Substitutions in a minibinder against SNN1

The target is biogenesis of lysosome-related organelles complex 1 subunit SNN1, from Debaryomycetaceae.

Target sequence: MSVEGLHAIELAAHTLLSGSLDNLNENFDSLNQSQVIILTRLKIIEKRLSDYKQILEDNNINERELSDRFTKIKELRKRLDVCIKTLERVEQRVDRMNTKLDSN

Starting binder sequence: DRLERRRRRIRETRRLLRSLEPGSPPARLLSKAIRGAELNVRASERLEDGDDDDLDEVEELLEEAVDAYDEAKRIYARLFD

A model of the two together, with the target as the first chain:
Amino acid sequence: MSVEGLHAIELAAHTLLSGSLDNLNENFDSLNQSQVIILTRLKIIEKRLSDYKQILEDNNINERELSDRFTKIKELRKRLDVCIKTLERVEQRVDRMNTKLDSN
Amino acid sequence: DRLERRRRRIRETRRLLRSLEPGSPPARLLSKAIRGAELNVRASERLEDGDDDDLDEVEELLEEAVDAYDEAKRIYARLFD
């Protein structure tokens, strides 16, 4: 491998890796923002449905369809909580990658 | 536009990869760097679409991209450090 060929490989790799870390941070920020917004909306919907369910129970009205929708919303919220925790773990990995590349 | 510049850089790097001996350390470096960049671009495309149903896919794409970049960084260090 010529010295000129090895330099081209180093330049290409460095350029691609360096630009990609900034894009990763942007993508993680965007993903986190989207997940937090959706989670907030789901918590609001869950609370409203819970209040409505309580009113129906106080008046001895059984609404199976409402209960099923409430259960589905709770499941979606739990999935988003898991996704947010996973994102925190991945962000820590990206932070370690940035530290290693910058310290070069 | 930003995405198109990133796609162009990937294409240019892939052309360079084709000139290398398959399986060699420089080829493995570029292959992993390209893989990570492609996954990252795909994640950006899903995020720009704004479809909330794709967020699980975006998370998976970004995890795979981080794995690919991590391996590429290790190979880079062995070749140029």

All structures and binding outcomes described here are computed predictions, not measurements.

The first mutant, p.Leu62Val + p.Phe80Gln, alters binder helix 3, where Leu62 rests against target Asn27 and Phe28, and Phe80 against target Leu6 and Glu10. The result is predicted to be a looser binder than the incumbent (the best design so far, here the starting one). It has no reliable placement on the target, perhaps because both substitutions remove nonpolar surface.

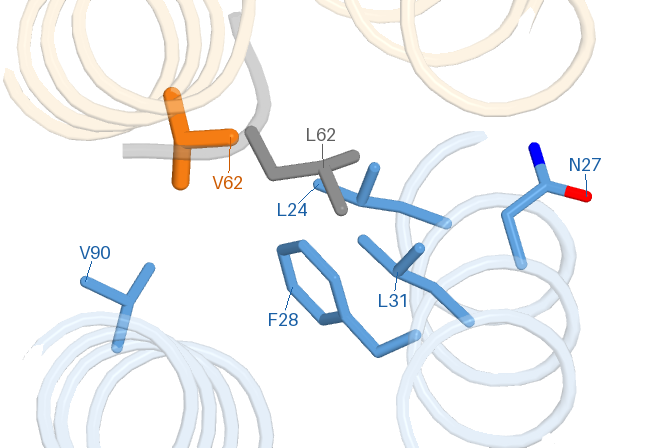
Binder p.Leu62Val near target Asn27 and Phe28, with the old side chain gray, the new one orange and target residues blue. The close-ups each come from a single predicted structure, whose polar contacts are dashed; the discussion ignores those that don't recur across predictions.

In p.Leu47Ile + p.Phe80Leu, binder Phe80 changes alongside Leu47, which meets target Asn27, Ser30 and Leu31 from helix 2. The binder shows a predicted loss in affinity, and its position is uncertain. Both replacements are hydrophobic, so shape or size probably matters at one site or both.

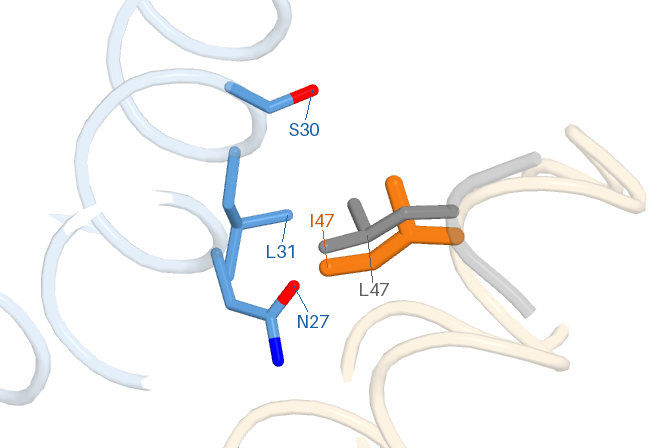
Binder p.Leu47Ile beside target Asn27, Ser30 and Leu31.

The pair p.Ile10Lys + p.Ala33Lys replaces Ile10 in binder helix 1, which grazes target Leu16, and Ala33 in helix 2, which grazes target Leu16 and Leu17. Once it is made, the binder is expected to grip more loosely. No dependable complex emerges; charges may be unwelcome beside these leucines.

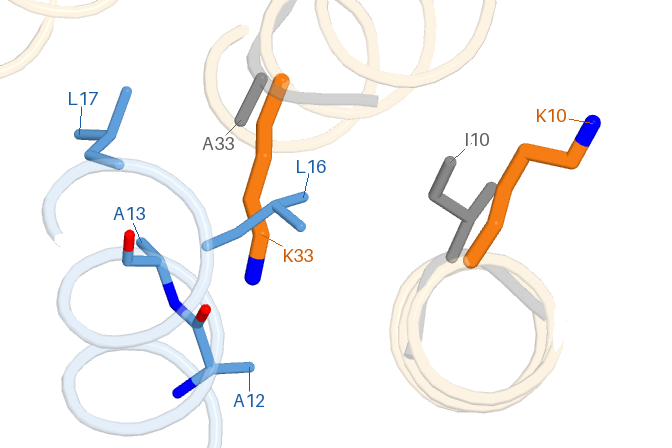
Binder p.Ile10Lys + p.Ala33Lys near target Leu16 and Leu17.

With p.Leu16His + p.Ser44Asp, the residues replaced are binder Leu16, which touches target Ile9, and binder Ser44, which hydrogen-bonds to target Asn27. The mutant's modelled binding underperforms the incumbent's. Its contacts are unresolved, though histidine could be too polar for an isoleucine neighbour, and aspartate cannot donate a hydrogen bond as serine does.

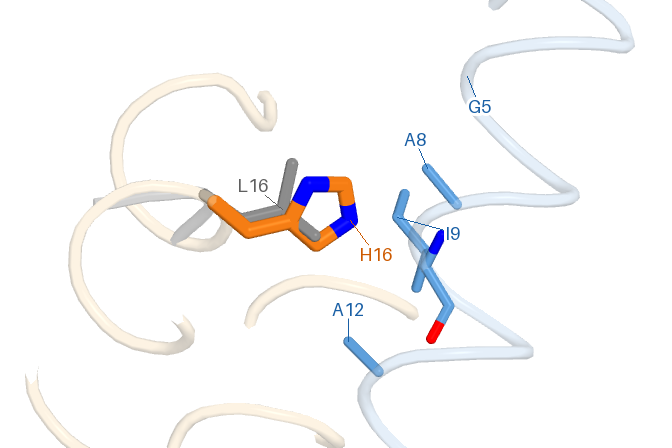
Binder p.Leu16His near target Ala8 and Ile9.

The mutant p.Val66Ser + p.Phe80Ser changes binder Phe80 and Val66, the latter nestled among target Leu24, Phe28, Arg93 and Met97. Predicted binding strength shrinks. No clear binding mode remains, plausibly because small polar serines leave hydrophobic surfaces uncovered.

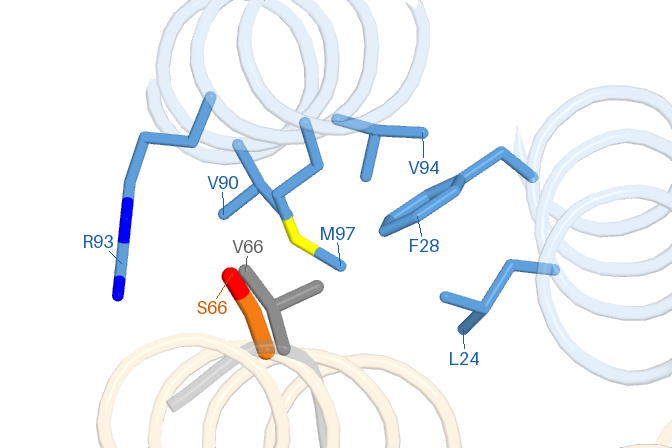
Binder p.Val66Ser among target Leu24, Phe28, Arg93 and Met97.

In binder helix 2, p.Ala33Phe + p.Ser44Leu enlarges the alanine near target Leu16 and Leu17 and the serine bonded to target Asn27. This gives a looser predicted binder, with no settled orientation. Crowding or the missing hydroxyl could be responsible.

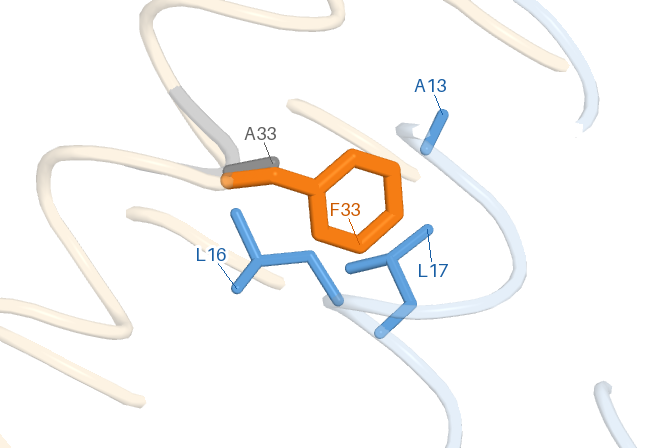
Binder p.Ala33Phe near target Ala13, Leu16 and Leu17.

Next comes p.Asn40Ser + p.Lys73Asp. Binder Asn40 touches target Leu24 and hydrogen-bonds to target Asn27, while binder Lys73 lies along target Met97 and Leu101, bonding to the methionine's backbone. Computed affinity falls, and the arrangement is unreliable. Aspartate probably cannot replace the long aliphatic stem of lysine, although the serine may also contribute.

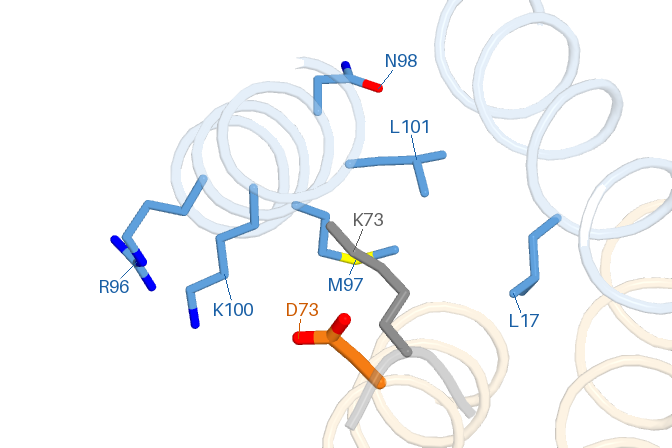
Binder p.Lys73Asp near target Met97 and Leu101.

The pair p.Leu47Ala + p.Phe80Asn trims the binder side chains facing target Leu31 and Leu6, respectively. The expected grip is looser than the incumbent's. The binder cannot be placed with confidence, again suggesting a cost to removing nonpolar bulk.

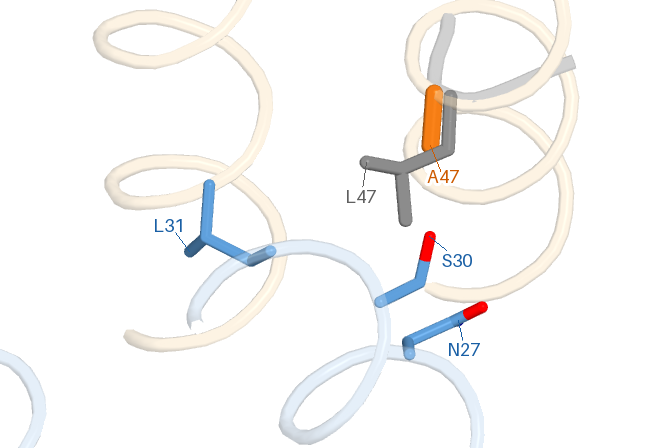
Binder p.Leu47Ala beside target Asn27, Ser30 and Leu31.

Two charges are reversed in p.Arg9Glu + p.Glu59Arg. Binder Arg9 lies against target Thr15 and Leu16, whereas binder Glu59 only skims target Leu31, Gln35, Cys83, Thr86 and Leu87. Modelled binding outperforms the incumbent's, and both substitutions are kept. Glu9 still touches target Thr15, Arg59 settles against target Cys83, and binder Arg6 gains contact with target Gly19. Arginine's longer reach may help, but its effect is not isolated.

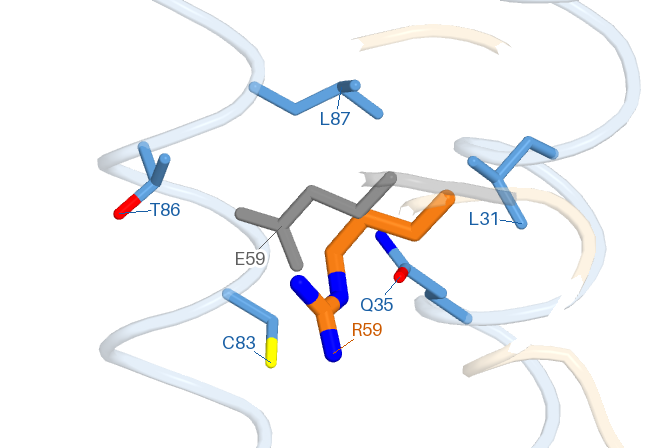
Binder p.Glu59Arg near target Cys83, Thr86 and Leu87.

In p.Pro26Ile + p.Arg59Lys, that arginine changes along with binder Pro26, which touches target Met1 and Ile9. Predicted binding weakens. Ile26 keeps the proline's partners and Lys59 meets target Cys83 and Thr86, but binder Leu16 loses target Ile9. The local contacts do not explain the result; a shift in neighbouring packing might.

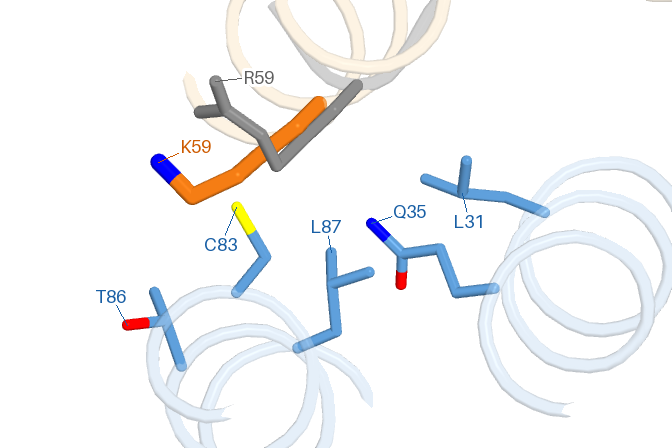
Binder p.Arg59Lys near target Cys83 and Thr86.

The mutant p.Ser44Leu + p.Leu47Asn alters binder Ser44, now hydrogen-bonded to target Asn23 and Asn27, and binder Leu47, now against target Asn27 and Ser30. It is modelled as a looser binder, without a trustworthy position. This stretch seems to prefer its original order of polar and nonpolar side chains.

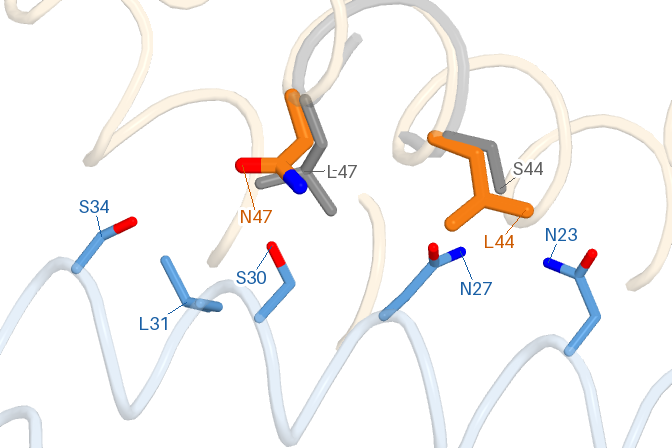
Binder p.Ser44Leu + p.Leu47Asn along target Asn23, Asn27 and Ser30.

In binder helix 3, p.Leu55Asp + p.Asp70Glu replaces a leucine touching target Leu31 and Ser34 and an aspartate salt-bridged to target Arg93. The binder shows a predicted gain in affinity and becomes the incumbent. Asp55 stays against target Leu31 and hydrogen-bonds to target Ser34 and Gln35. Glu70 keeps the bridge and lies along target Arg93 and Met97, although binder Val66 loses target Leu24. The new hydrogen bonds, glutamate's extra methylene or both may account for the gain.

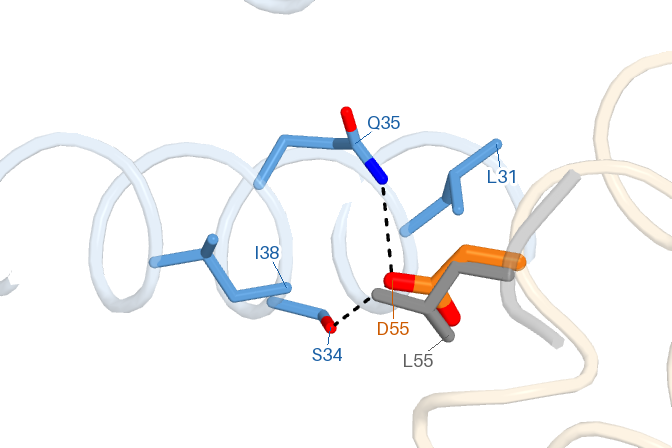
Binder p.Leu55Asp beside target Leu31, Ser34 and Gln35.

The pair p.Lys32Phe + p.Tyr69Leu changes binder Lys32, which has no lasting target contact, and Tyr69, which touches target Leu17, Leu24 and Met97 and hydrogen-bonds to target Ser20. The binder is expected to grip more tightly, and both substitutions carry forward. Leu69 contacts target Ser20, Leu24 and Met97, while Phe32 stays uninvolved. Binder Asn40, Val66 and Tyr76 pick up target Asn23, Leu24 and Leu17, respectively, and Asp55 loses its bond to target Gln35. The smaller leucine may let its neighbours settle closer, though Phe32 could act indirectly.

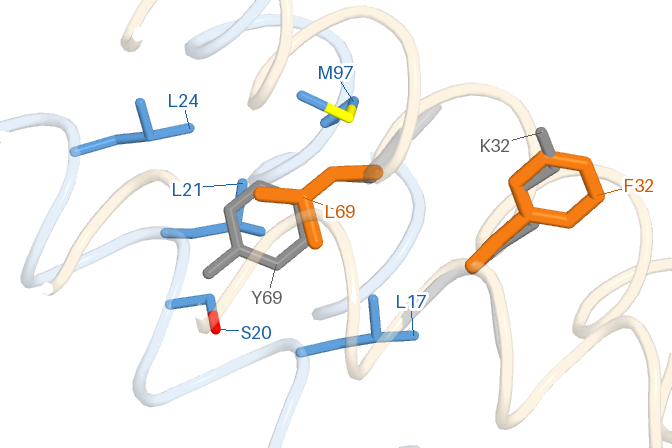
Binder p.Lys32Phe + p.Tyr69Leu with target Leu17, Ser20, Leu24 and Met97.

The mutant p.Asn40His + p.Tyr76Glu replaces binder Asn40, now engaging target Ser20, Asn23, Leu24 and Asn27, and binder Tyr76, which bonds to target Glu10 and covers target Ala13, His14 and Leu17. Its predicted binding falls far below the incumbent's. No credible complex results. Glutamate sacrifices the ring and may repel target Glu10, while histidine may crowd its site.

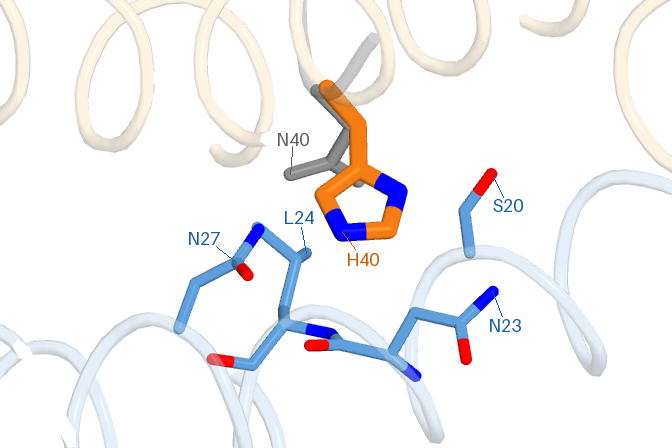
Binder p.Asn40His among target Ser20, Asn23, Leu24 and Asn27.

With p.Glu70Ala + p.Asp81Pro, the binder exchanges the glutamate against target Arg93 and Met97 and a terminal aspartate that brushes target Asn104. Computed binding strength persists at about the same level, and the incumbent stays. Ala70 hardly reaches the former partners, Pro81 has no stable contact, and binder Leu69 loses target Met97. This salt bridge therefore appears dispensable.

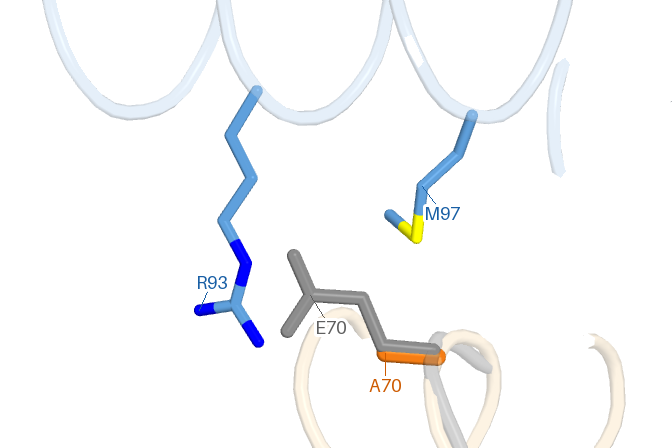
Binder p.Glu70Ala near target Arg93 and Met97.

In p.Asn40Thr + p.Leu62Met, binder Asn40 changes with Leu62; both touch target Leu24 and Asn27, and the leucine also meets target Phe28. The result is a tighter predicted binder and the new incumbent. Thr40 lies against target Ser20, Asn23 and Leu24 and retains the backbone hydrogen bond to target Asn27, while Met62 keeps the leucine's partners. Binder Arg6, Ala65 and Leu69 gain interactions with target Asn23, Leu24 and Leu17, respectively; binder Ser44, Leu47 and Asp55 lose theirs with target Asn23, Ser30 and Ser34. Compact threonine and flexible methionine may together fit better around target Leu24.

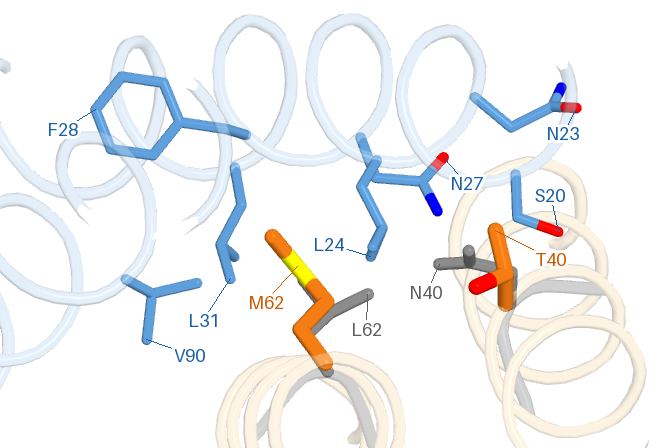
Binder p.Asn40Thr + p.Leu62Met around target Leu24, Asn27 and Phe28.

The pair p.Asp67Trp + p.Phe80Arg replaces binder Asp67, salt-bridged to target Arg93, and Phe80, now against target Leu6, Ile9 and Glu10. The binder shows a loss in predicted affinity. Trp67 merely brushes target Arg93, as Arg80 does target Glu10 and Asn104. Binder Leu16 also loses target Ala8, and Tyr76 its bond to target Glu10. Losing either the bridge or the aromatic packing could explain the decline.

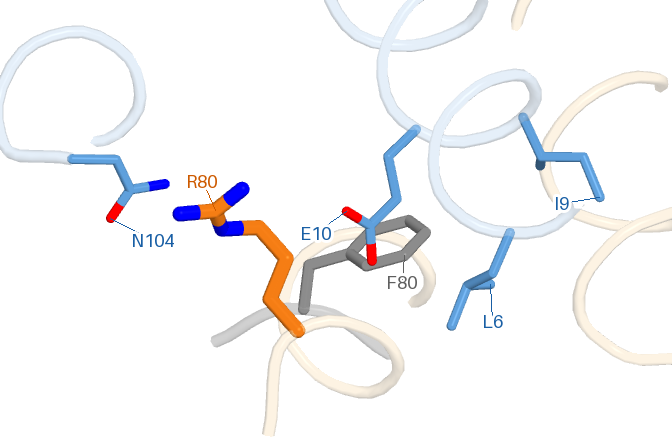
Binder p.Phe80Arg near target Leu6, Ile9 and Glu10.

Alone, p.Pro26Tyr changes the binder proline resting on target Ile9. The expected grip is about as tight as the incumbent's, and the substitution is not kept. Tyr26 reaches target Leu6 and Ile9, but binder Phe80 loses both, so one ring apparently just takes over from another.

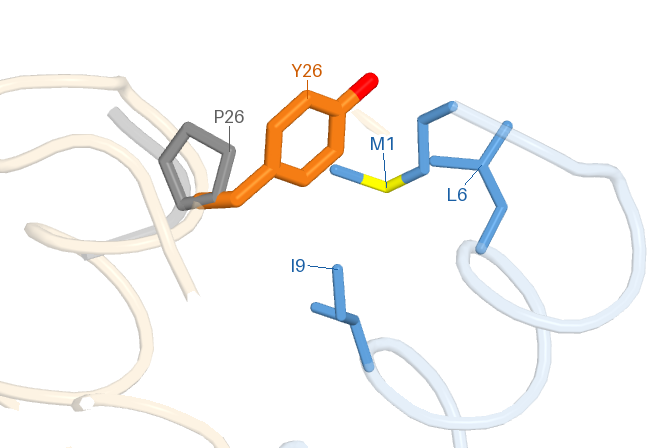
Binder p.Pro26Tyr near target Met1, Leu6 and Ile9.

The substitution p.Lys73Val shortens a binder side chain lying along target Met97, Lys100 and Leu101. Its modelled binding outperforms the incumbent's, and it is retained. Val73 keeps those partners and adds target Leu17, as do binder Ala33 and Ala72. Binder Leu69 loses that leucine, binder Leu16 loses target Ala8, and Tyr76 loses its bond to target Glu10. A compact, uncharged side chain likely suits this largely hydrophobic site.

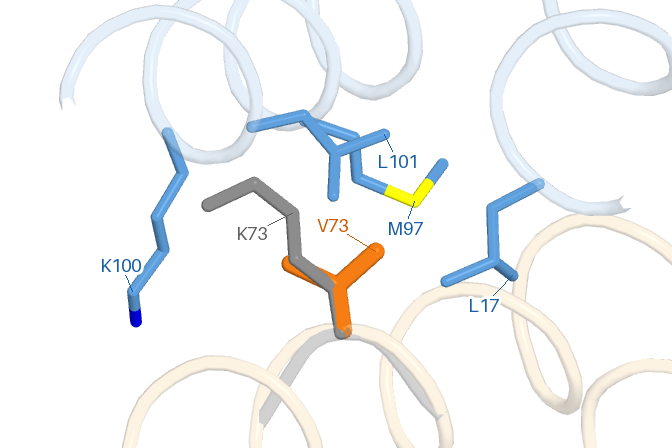
Binder p.Lys73Val among target Leu17, Met97, Lys100 and Leu101.

This last mutant is the best overall and is predicted to bind far better than the starting design, with a confidently modelled interface. It carries p.Arg9Glu + p.Lys32Phe + p.Asn40Thr + p.Leu55Asp + p.Glu59Arg + p.Leu62Met + p.Tyr69Leu + p.Asp70Glu + p.Lys73Val.

Final binder sequence: DRLERRRREIRETRRLLRSLEPGSPPARLLSFAIRGAELTVRASERLEDGDDDDDDEVRELMEEAVDALEEAVRIYARLFD

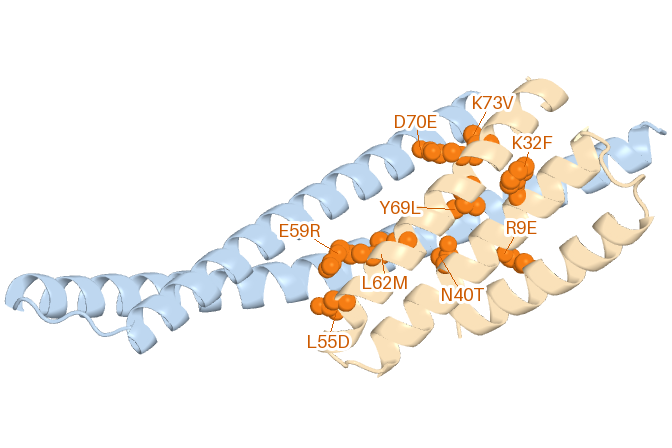
The final complex, with the target pale blue, the binder pale orange and substituted side chains as orange spheres.

The predictions favor a nonpolar face on binder helix 3, with Met62, Val66, Leu69 and Val73 covering target Leu17, Leu24, Phe28, Met97 and Leu101. They also favor keeping aromatic Tyr76 and Phe80 against the target's N-terminal stretch, and Leu47 against target Leu31. Small polar Thr40 and Ser44 suit target Asn23 and Asn27, Asp55 suits target Gln35, Asp67 pairs with target Arg93, and long Arg59 reaches target Cys83. Among the retained substitutions only Val73 is tested alone, so the other preferences rest on paired changes.

The same predictions argue against polar replacements at binder positions 16, 47, 66 and 80, acids at 73 or 76, and bulk at 33 or 44. They show little benefit from a new contact that merely displaces an existing one.